# Designing a minibinder against the glutamate mutase sigma subunit

The target is the glutamate mutase sigma subunit from Alphaproteobacteria.

Target sequence: MVDNAALPRATGAAINKTLITGVIGSDTHIVGNRILSIALENAGFKVIALGALTPAADFIKAAIETAADAILVSSLYGLGELDCRGFREQCIEAGLDDILLYVGGNLVVGKRSWEETERTFLGMGFDRAFPPGTRTDAVIDALNCDFTTRSALVSST

Starting binder sequence: SNYTEEEMMKILDEILDEFKKVGLSKEILEELDKILDFQDSGKYESFDEFVEDLREVLEKFKNR

In silico complex, binder last:
Amino acid sequence: MVDNAALPRATGAAINKTLITGVIGSDTHIVGNRILSIALENAGFKVIALGALTPAADFIKAAIETAADAILVSSLYGLGELDCRGFREQCIEAGLDDILLYVGGNLVVGKRSWEETERTFLGMGFDRAFPPGTRTDAVIDALNCDFTTRSALVSST
Amino acid sequence: SNYTEEEMMKILDEILDEFKKVGLSKEILEELDKILDFQDSGKYESFDEFVEDLREVLEKFKNR
């Protein structure tokens, strides 16, 4: 019997994983990112919430300092492609080659389709891009899925 | 009315701390998603209007 009112929780390989959250670049729209961060903590993740106005270097510094397992980037006012360009390369240069890297928020610019937008962010090296309006439970489910997949691959080597 | 950016952030921090104390149930998140969609669509006319909607959700769930 499933309780549809209950939020998903960190399960299996995702339990106690450390996540970095923040709003990239010059963006000051923090409420959605703060709500996401609180929901992730309630799900059982350890969350380092950087807040708004966070350059890529600050995400990476925090991830190194905390030995984080994932970086979750929010971009809310239309500059996400510019602000996120080079993010994966910076992670690689810092020794975070395979860190789980998500982006979400108001990512669609102009008349672009979601399919085109998603391809752009995945092409930059994000592991997932979330369409506008993605709910917190979808993000938690994605984290559970991806940590499970990565744990299986690491254990088999 | 007229807030500095620092004042707006402090008000939001206080409200968000209250949500953390209450706990973010699925029902609360559904209400907050509506507010965030409205804000992202540019439909709030003022910061006070946005804050009032946040506080209404908070009070609805604090009192149960």

All structures and binding effects described here come from prediction rather than measurement.

## Helix 2 and the preceding loop

The first mutant combines p.Ser25Asn and p.Leu32Trp. Binder Ser25, in a loop, has no lasting contact with the target, while Leu32 in helix 2 rests against target Ile35. The pair probably impairs binding severely. No reliable bound structure emerges; tryptophan may be too bulky for the space beside Ile35, although the loop substitution could contribute. The starting design remains the incumbent, the best design so far.

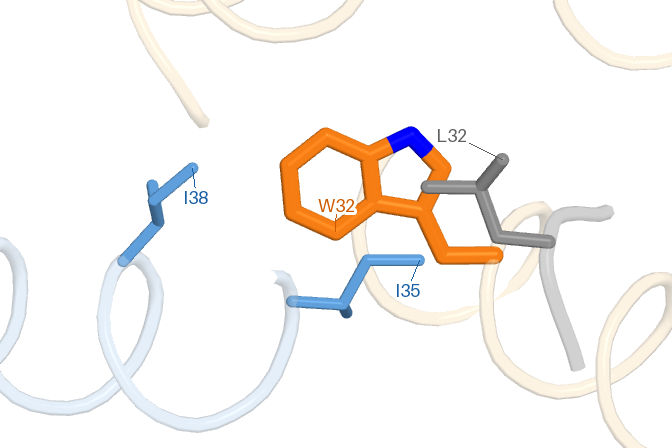
Binder p.Leu32Trp near target Ile35 and Ile38, with the old side chain gray, the new one orange and target residues blue. Each close-up shows one of several predicted models, with close polar atoms joined by dashes; some don't hold up in repeat predictions, and the text doesn't count them.

Next, p.Leu29Asp and p.Leu36Ser replace two helix 2 leucines, which pack against target Leu7 and against target Val31 and Gly32, respectively. These substitutions appear to impair predicted binding and are dropped. The mutant cannot be placed with confidence, perhaps because short polar side chains cover these nonpolar surfaces poorly.

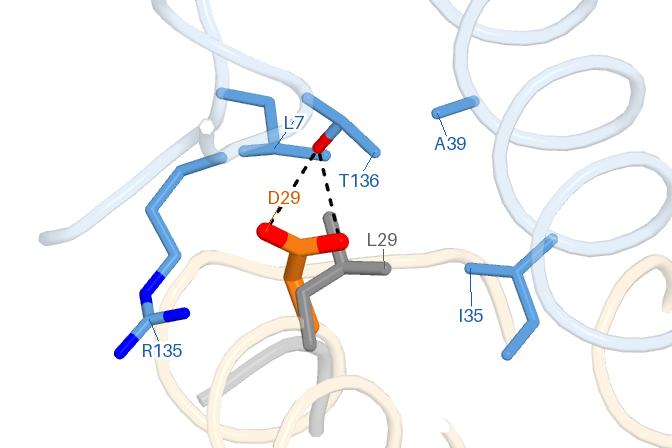
Binder p.Leu29Asp with target Leu7, Ile35 and Ala39.

In the same helix, p.Lys26Gln accompanies p.Asp40Gly. Binder Lys26 hydrogen-bonds to the backbone of target Asn4 and lies against Ala5, while binder Asp40 grazes target Asn106. The binder bearing both is predicted to underperform the incumbent, which stays. Its bound position is uncertain. Glutamine may not reproduce the lysine's contacts, or glycine may loosen the helix.

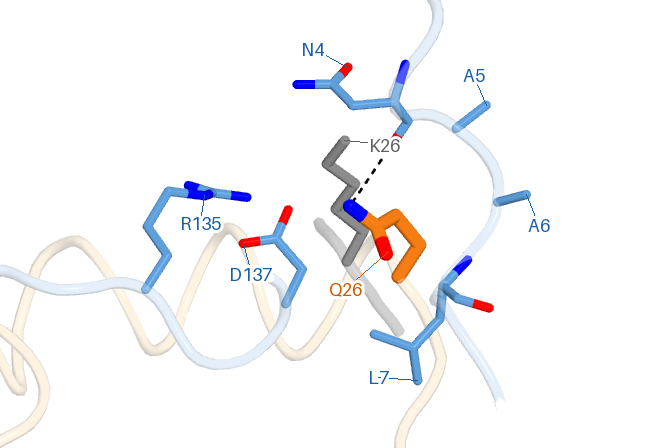
Binder p.Lys26Gln beside target Asn4, Ala5, Ala6 and Leu7.

The substitutions p.Asp33Tyr and p.Asp40Tyr replace helix 2 aspartates that only brush target Arg135 and Asn106, respectively. Modeling suggests that the binder gains considerable affinity, and this mutant becomes the incumbent. Binder Tyr33 packs against target Arg135 and hydrogen-bonds to the backbone of Thr136, while binder Tyr40 reaches target Leu76. The long aromatic side chains plausibly bridge gaps that aspartate leaves open, outweighing a lost contact between binder Lys26 and target Ala5. Their separate contributions are unknown.

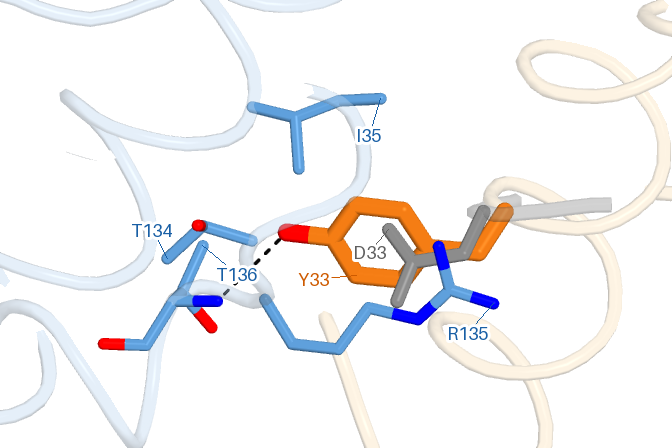
Binder p.Asp33Tyr with target Ile35, Arg135 and Thr136.

## Helix 1 and neighboring contacts

In helix 1, p.Glu5Lys is paired with p.Lys20Arg. Binder Glu5 skims target Thr28; binder Lys20 lies on target Ile38 and forms a salt bridge with Glu41. The combination probably impairs binding and is set aside. Binder Lys5 finds no stable partner. Arg20 keeps both of the lysine's interactions but brings its positive charge near target Arg34, which may be unfavorable.

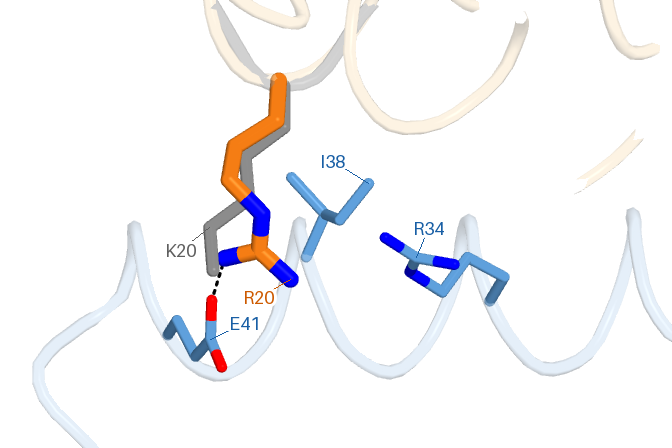
Binder p.Lys20Arg among target Arg34, Ile38 and Glu41.

Another mutant joins p.Lys20Arg to p.Phe50His, replacing a helix 3 ring that packs against target Val31. This pair appears to have no effect on predicted binding, so the incumbent stands. Binder His50 makes only glancing contact with Val31, and Arg20, still on target Ile38 and near Arg34, lacks the salt bridge. The contacts do not explain the neutral result, which suggests that arginine here is not necessarily costly.

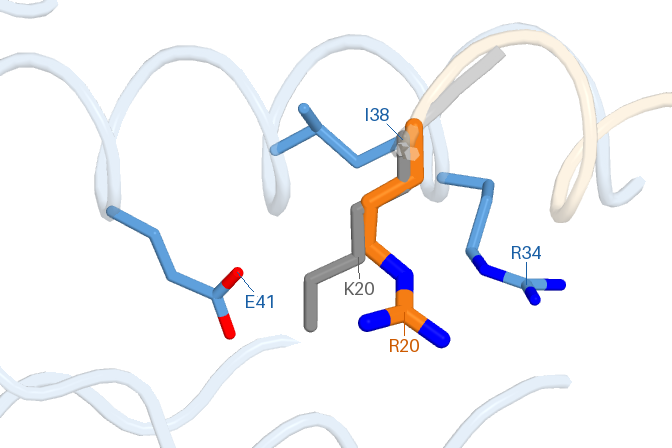
Binder p.Lys20Arg with target Arg34, Ile38 and Glu41.

The next mutant carries p.Glu5Lys, p.Leu16Met and p.Gln39Glu. Binder Glu5 grazes target Thr28, Leu16 in helix 1 packs against target Ile30, Val31 and Arg34, and Gln39 in helix 2 brushes target His29. The binder bearing all three is predicted to outperform the incumbent and replaces it. Binder Lys5 now rests on Thr28, Met16 keeps Val31 and Arg34, and Glu39 remains marginal. Binder Asp13 gains packing against target Ile30 and a backbone hydrogen bond with Arg34. Flexible methionine may let helix 1 settle better, but no single substitution can be credited.

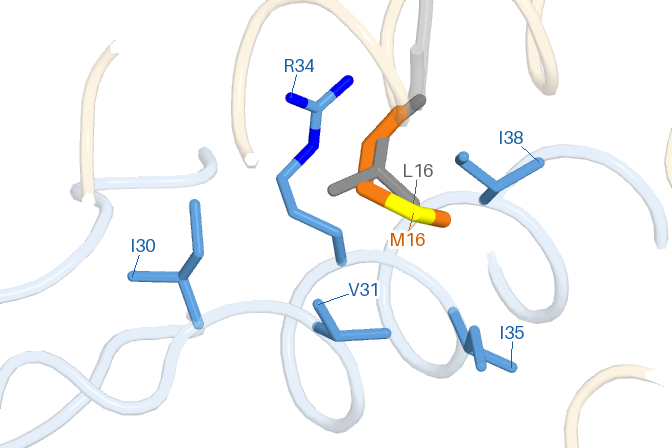
Binder p.Leu16Met with target Ile30, Val31, Arg34 and Ile35.

In helix 2, p.Tyr33Leu and p.Leu36Asn are tested together. Binder Tyr33 contacts target Ile35, Arg135 and the Thr136 backbone, and binder Leu36 covers target Val31. Modeling suggests a large loss of affinity, and neither is kept. No dependable pose is found. Leucine cannot supply tyrosine's side-chain hydrogen bond, and asparagine is likely a poor partner for valine.

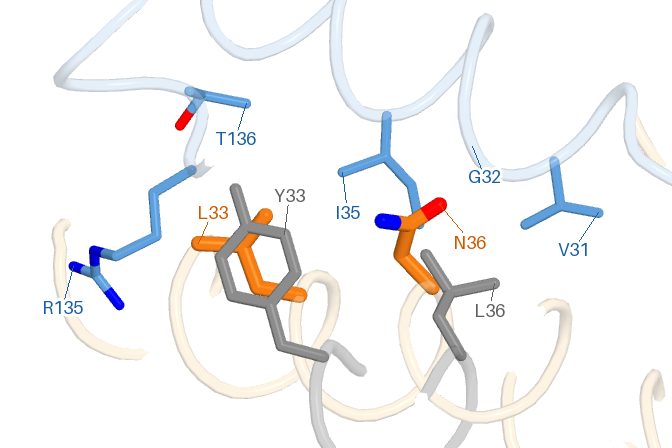
Binder p.Tyr33Leu and p.Leu36Asn with target Val31, Ile35, Arg135 and Thr136.

The pair p.Lys5Leu and p.Glu39His alters binder residues that pack against target Thr28 and graze target His29, respectively. It probably makes no difference to binding and is not adopted. Binder Leu5 and His39 touch those partners only lightly, while binder Tyr40 gains contact with His29. Both positions seem peripheral enough to accept varied chemistry.

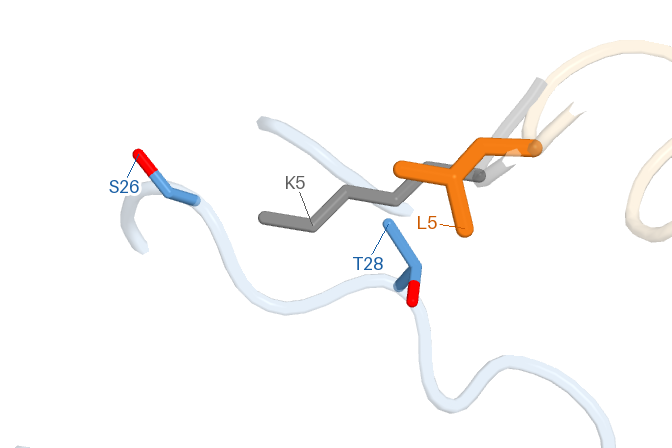
Binder p.Lys5Leu beside target Ser26 and Thr28.

## Hydrophobic packing across the three helices

One mutant combines p.Met9Asp, p.Leu24Thr and p.Tyr40Thr. Binder Met9 in helix 1 nestles among target Thr28, Ile30, Ala52 and Leu53; loop residue Leu24 contacts target Ile35 and Ile38; and Tyr40 meets target Leu76. The substitutions appear to impair predicted binding greatly and are discarded. The model offers no trustworthy placement, plausibly because three nonpolar contacts are disturbed together.

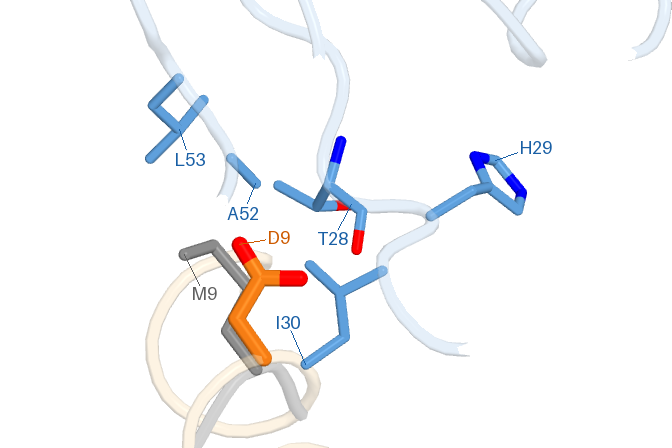
Binder p.Met9Asp, overlaid on the earlier design's pose, with target Thr28, Ile30, Ala52 and Leu53.

The same p.Met9Asp next accompanies p.Ile11Glu and p.Glu49Ala. Unlike Met9, binder Ile11 (helix 1) and Glu49 (helix 3) have no persistent target contacts. The binder bearing this set is predicted to fall far short of the incumbent, which stays. Asp9 only skims target Thr28, Ile30 and Ala52, while the other two positions remain unengaged and binder Glu39 gains packing against target His29. A short, charged side chain in a largely nonpolar site is the likeliest cause, although Glu11 could also disturb the binder's fold.

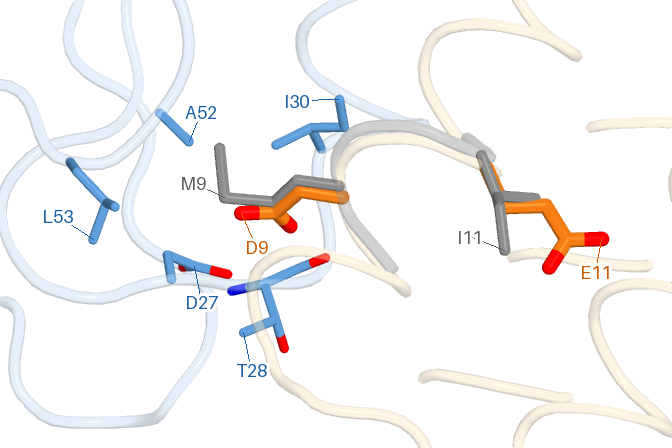
Binder p.Met9Asp and p.Ile11Glu with target Thr28, Ile30, Ala52 and Leu53.

The substitutions p.Leu36Asn and p.Leu54Ile alter leucines in helices 2 and 3 that both pack against target Val31. Modeling suggests that the binder loses much affinity, so the incumbent is retained. Binder Asn36 hydrogen-bonds to the backbone of target Gly32, and Ile54 scarcely reaches Val31. Contacts shift elsewhere, with binder Met9 leaving target Thr28 and Leu53 and meeting Gly51. The new interactions apparently cannot compensate for poorer coverage of Val31.

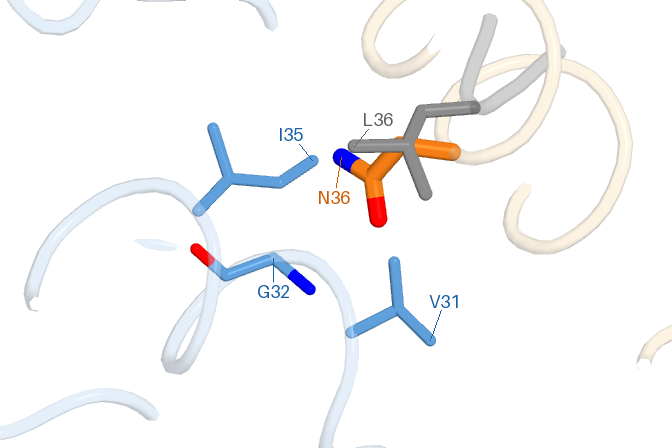
Binder p.Leu36Asn with target Val31, Gly32 and Ile35.

Another mutant groups p.Leu54Ile with p.Leu12Val and p.Lys20Met. Binder Leu54 contacts target Val31, Leu12 in helix 1 contacts target Ile30 and Val31, and Lys20 engages target Ile38 and Glu41. The trio probably impairs binding severely and is dropped. All three positions keep their packing partners, but Met20 cannot form the salt bridge. Binder Asp13 loses its Ile30 contact and backbone hydrogen bond, and Met9 leaves target Thr28, although Lys5 gains target Leu53. Lost polar interactions and a subtly altered fit may share responsibility.

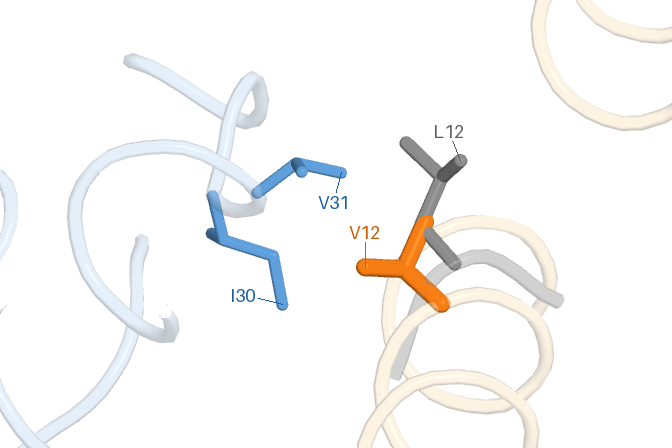
Binder p.Leu12Val beside target Ile30 and Val31.

Within helix 1, p.Met9Ile is paired with p.Leu12Gly. Binder Met9 packs against target Thr28, Ile30, Ala52 and Leu53, and binder Leu12 against target Ile30 and Val31. These substitutions appear to improve predicted binding, and the mutant becomes the incumbent. Ile9 keeps all those partners except Ile30, while Gly12 hardly touches the target. Binder Met8 gains target Thr28, Met16 gains target Ile35, and Leu36 shifts from target Val31 to Gly32; binder Asp13 again leaves Ile30. Removing bulk may allow the helices to reseat, although glycine usually destabilizes a helix and neither substitution is tested alone.

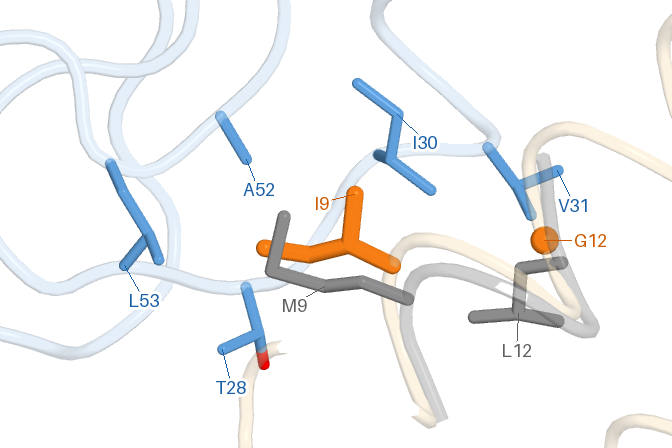
Binder p.Met9Ile and p.Leu12Gly with target Thr28, Ile30, Val31, Ala52 and Leu53.

The next set is p.Leu32Glu, p.Tyr40Phe and p.Leu54Phe. Binder Leu32 lies against target Ile35, and Leu54 against target Val31; binder Tyr40 contacts target Leu76 and has a backbone hydrogen bond with Asn106. The binder bearing these substitutions is predicted to underperform the incumbent by a wide margin and is set aside. Its pose is unresolved. Charge beside Ile35 or crowding near Val31 could be responsible, so the value of the tyrosine hydroxyl remains unknown.

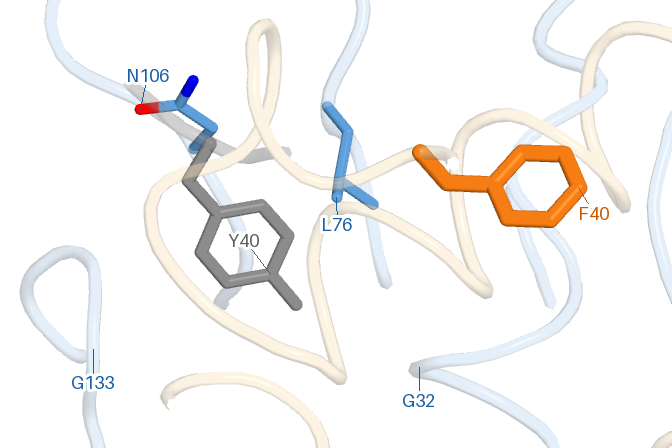
Binder p.Tyr40Phe, overlaid on the earlier design's pose, with target Gly32, Leu76, Asn106 and Gly133.

In helix 3, p.Phe50Ile and p.Leu54Gly replace two residues that rest against target Val31. Modeling suggests a steep loss of affinity, and the incumbent stands. Neither replacement holds a target contact. Binder Tyr40 loses its hydrogen bond with target Asn106, although Lys5 gains one to the target Ser26 backbone. Given the earlier tolerance of His50, removal of the Leu54 side chain is the stronger suspect.

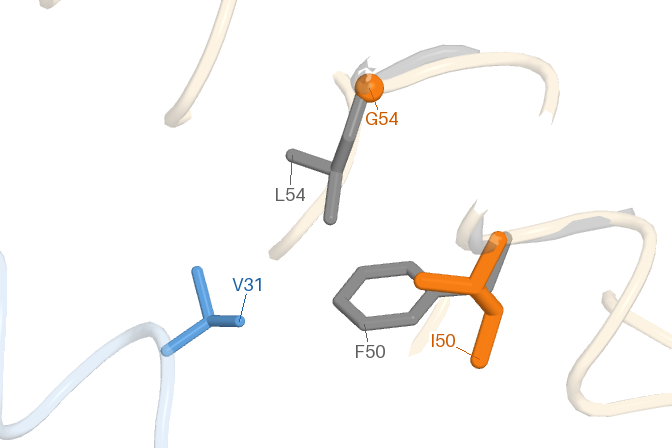
Binder p.Phe50Ile and p.Leu54Gly near target Val31.

A further mutant carries p.Ile9Asp, p.Gly12Leu and p.Leu24Ile. Binder Ile9 packs against target Thr28, Ala52 and Leu53, Gly12 grazes target Ile30 and Val31, and Leu24 contacts target Ile38. The combination probably impairs binding greatly and is not kept. Leu12 restores packing against Ile30 and Val31, and Ile24 keeps Ile38, but Asp9 only brushes Ile30 and Ala52. The contacts recently gained by binder Met8, Met16 and Leu36 disappear. Aspartate at position 9 is again the likeliest liability, since leucine at 12 served in earlier incumbents.

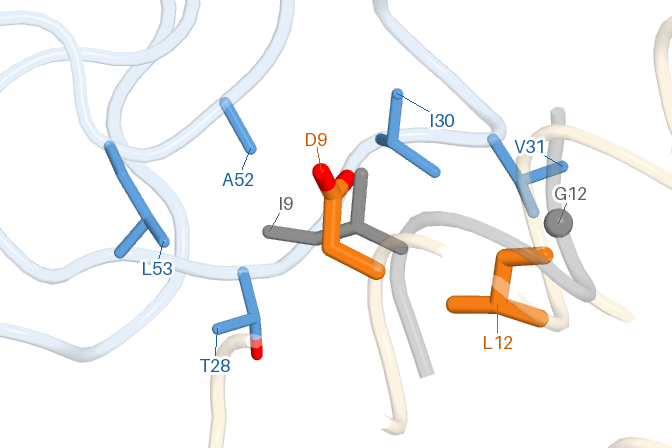
Binder p.Ile9Asp and p.Gly12Leu with target Thr28, Ile30, Val31, Ala52 and Leu53.

## The interface as a whole

The best design carries p.Glu5Lys, p.Met9Ile, p.Leu12Gly, p.Leu16Met, p.Asp33Tyr, p.Gln39Glu and p.Asp40Tyr. Its interface is confidently modeled, and it is predicted to bind far better than the starting design.

Final binder sequence: SNYTKEEMIKIGDEIMDEFKKVGLSKEILEELYKILDFEYSGKYESFDEFVEDLREVLEKFKNR

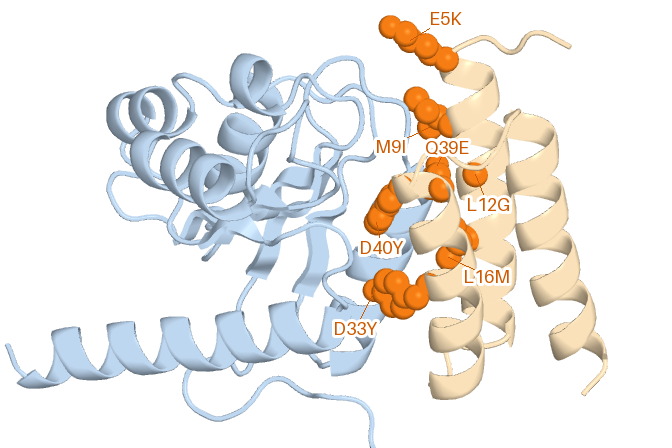
The final complex, with the target pale blue, the binder pale orange and side chains that differ from the start as orange spheres.

The predictions favor nonpolar coverage of the target helix bearing Val31, Ile35 and Ile38, supplied by binder Met16, Leu24, Leu32, Leu36, Phe50 and Leu54. They also favor isoleucine or methionine at binder position 9, facing target Thr28, Ala52 and Leu53, with Ile9 and Gly12 preferred as a pair. Binder Leu29 adds cover for target Leu7.

Around this center, the models favor tyrosines at binder positions 33 and 40, reaching target Arg135 and Thr136 on one side and Leu76 and Asn106 on the other. Complementary charges complete the interface: binder Asp13 and Asp17 pair with target Arg34, binder Lys20 with target Glu41, and binder Asp37 with target Arg135. Binder positions 5 and 39 seem permissive.

The predictions disfavor aspartate at binder position 9, small polar residues at 36, tryptophan or glutamate at 32, and isoleucine, phenylalanine or glycine in place of Leu54. Because every mutant combines substitutions, the warnings that recur, at positions 9, 36 and 54, are the best supported.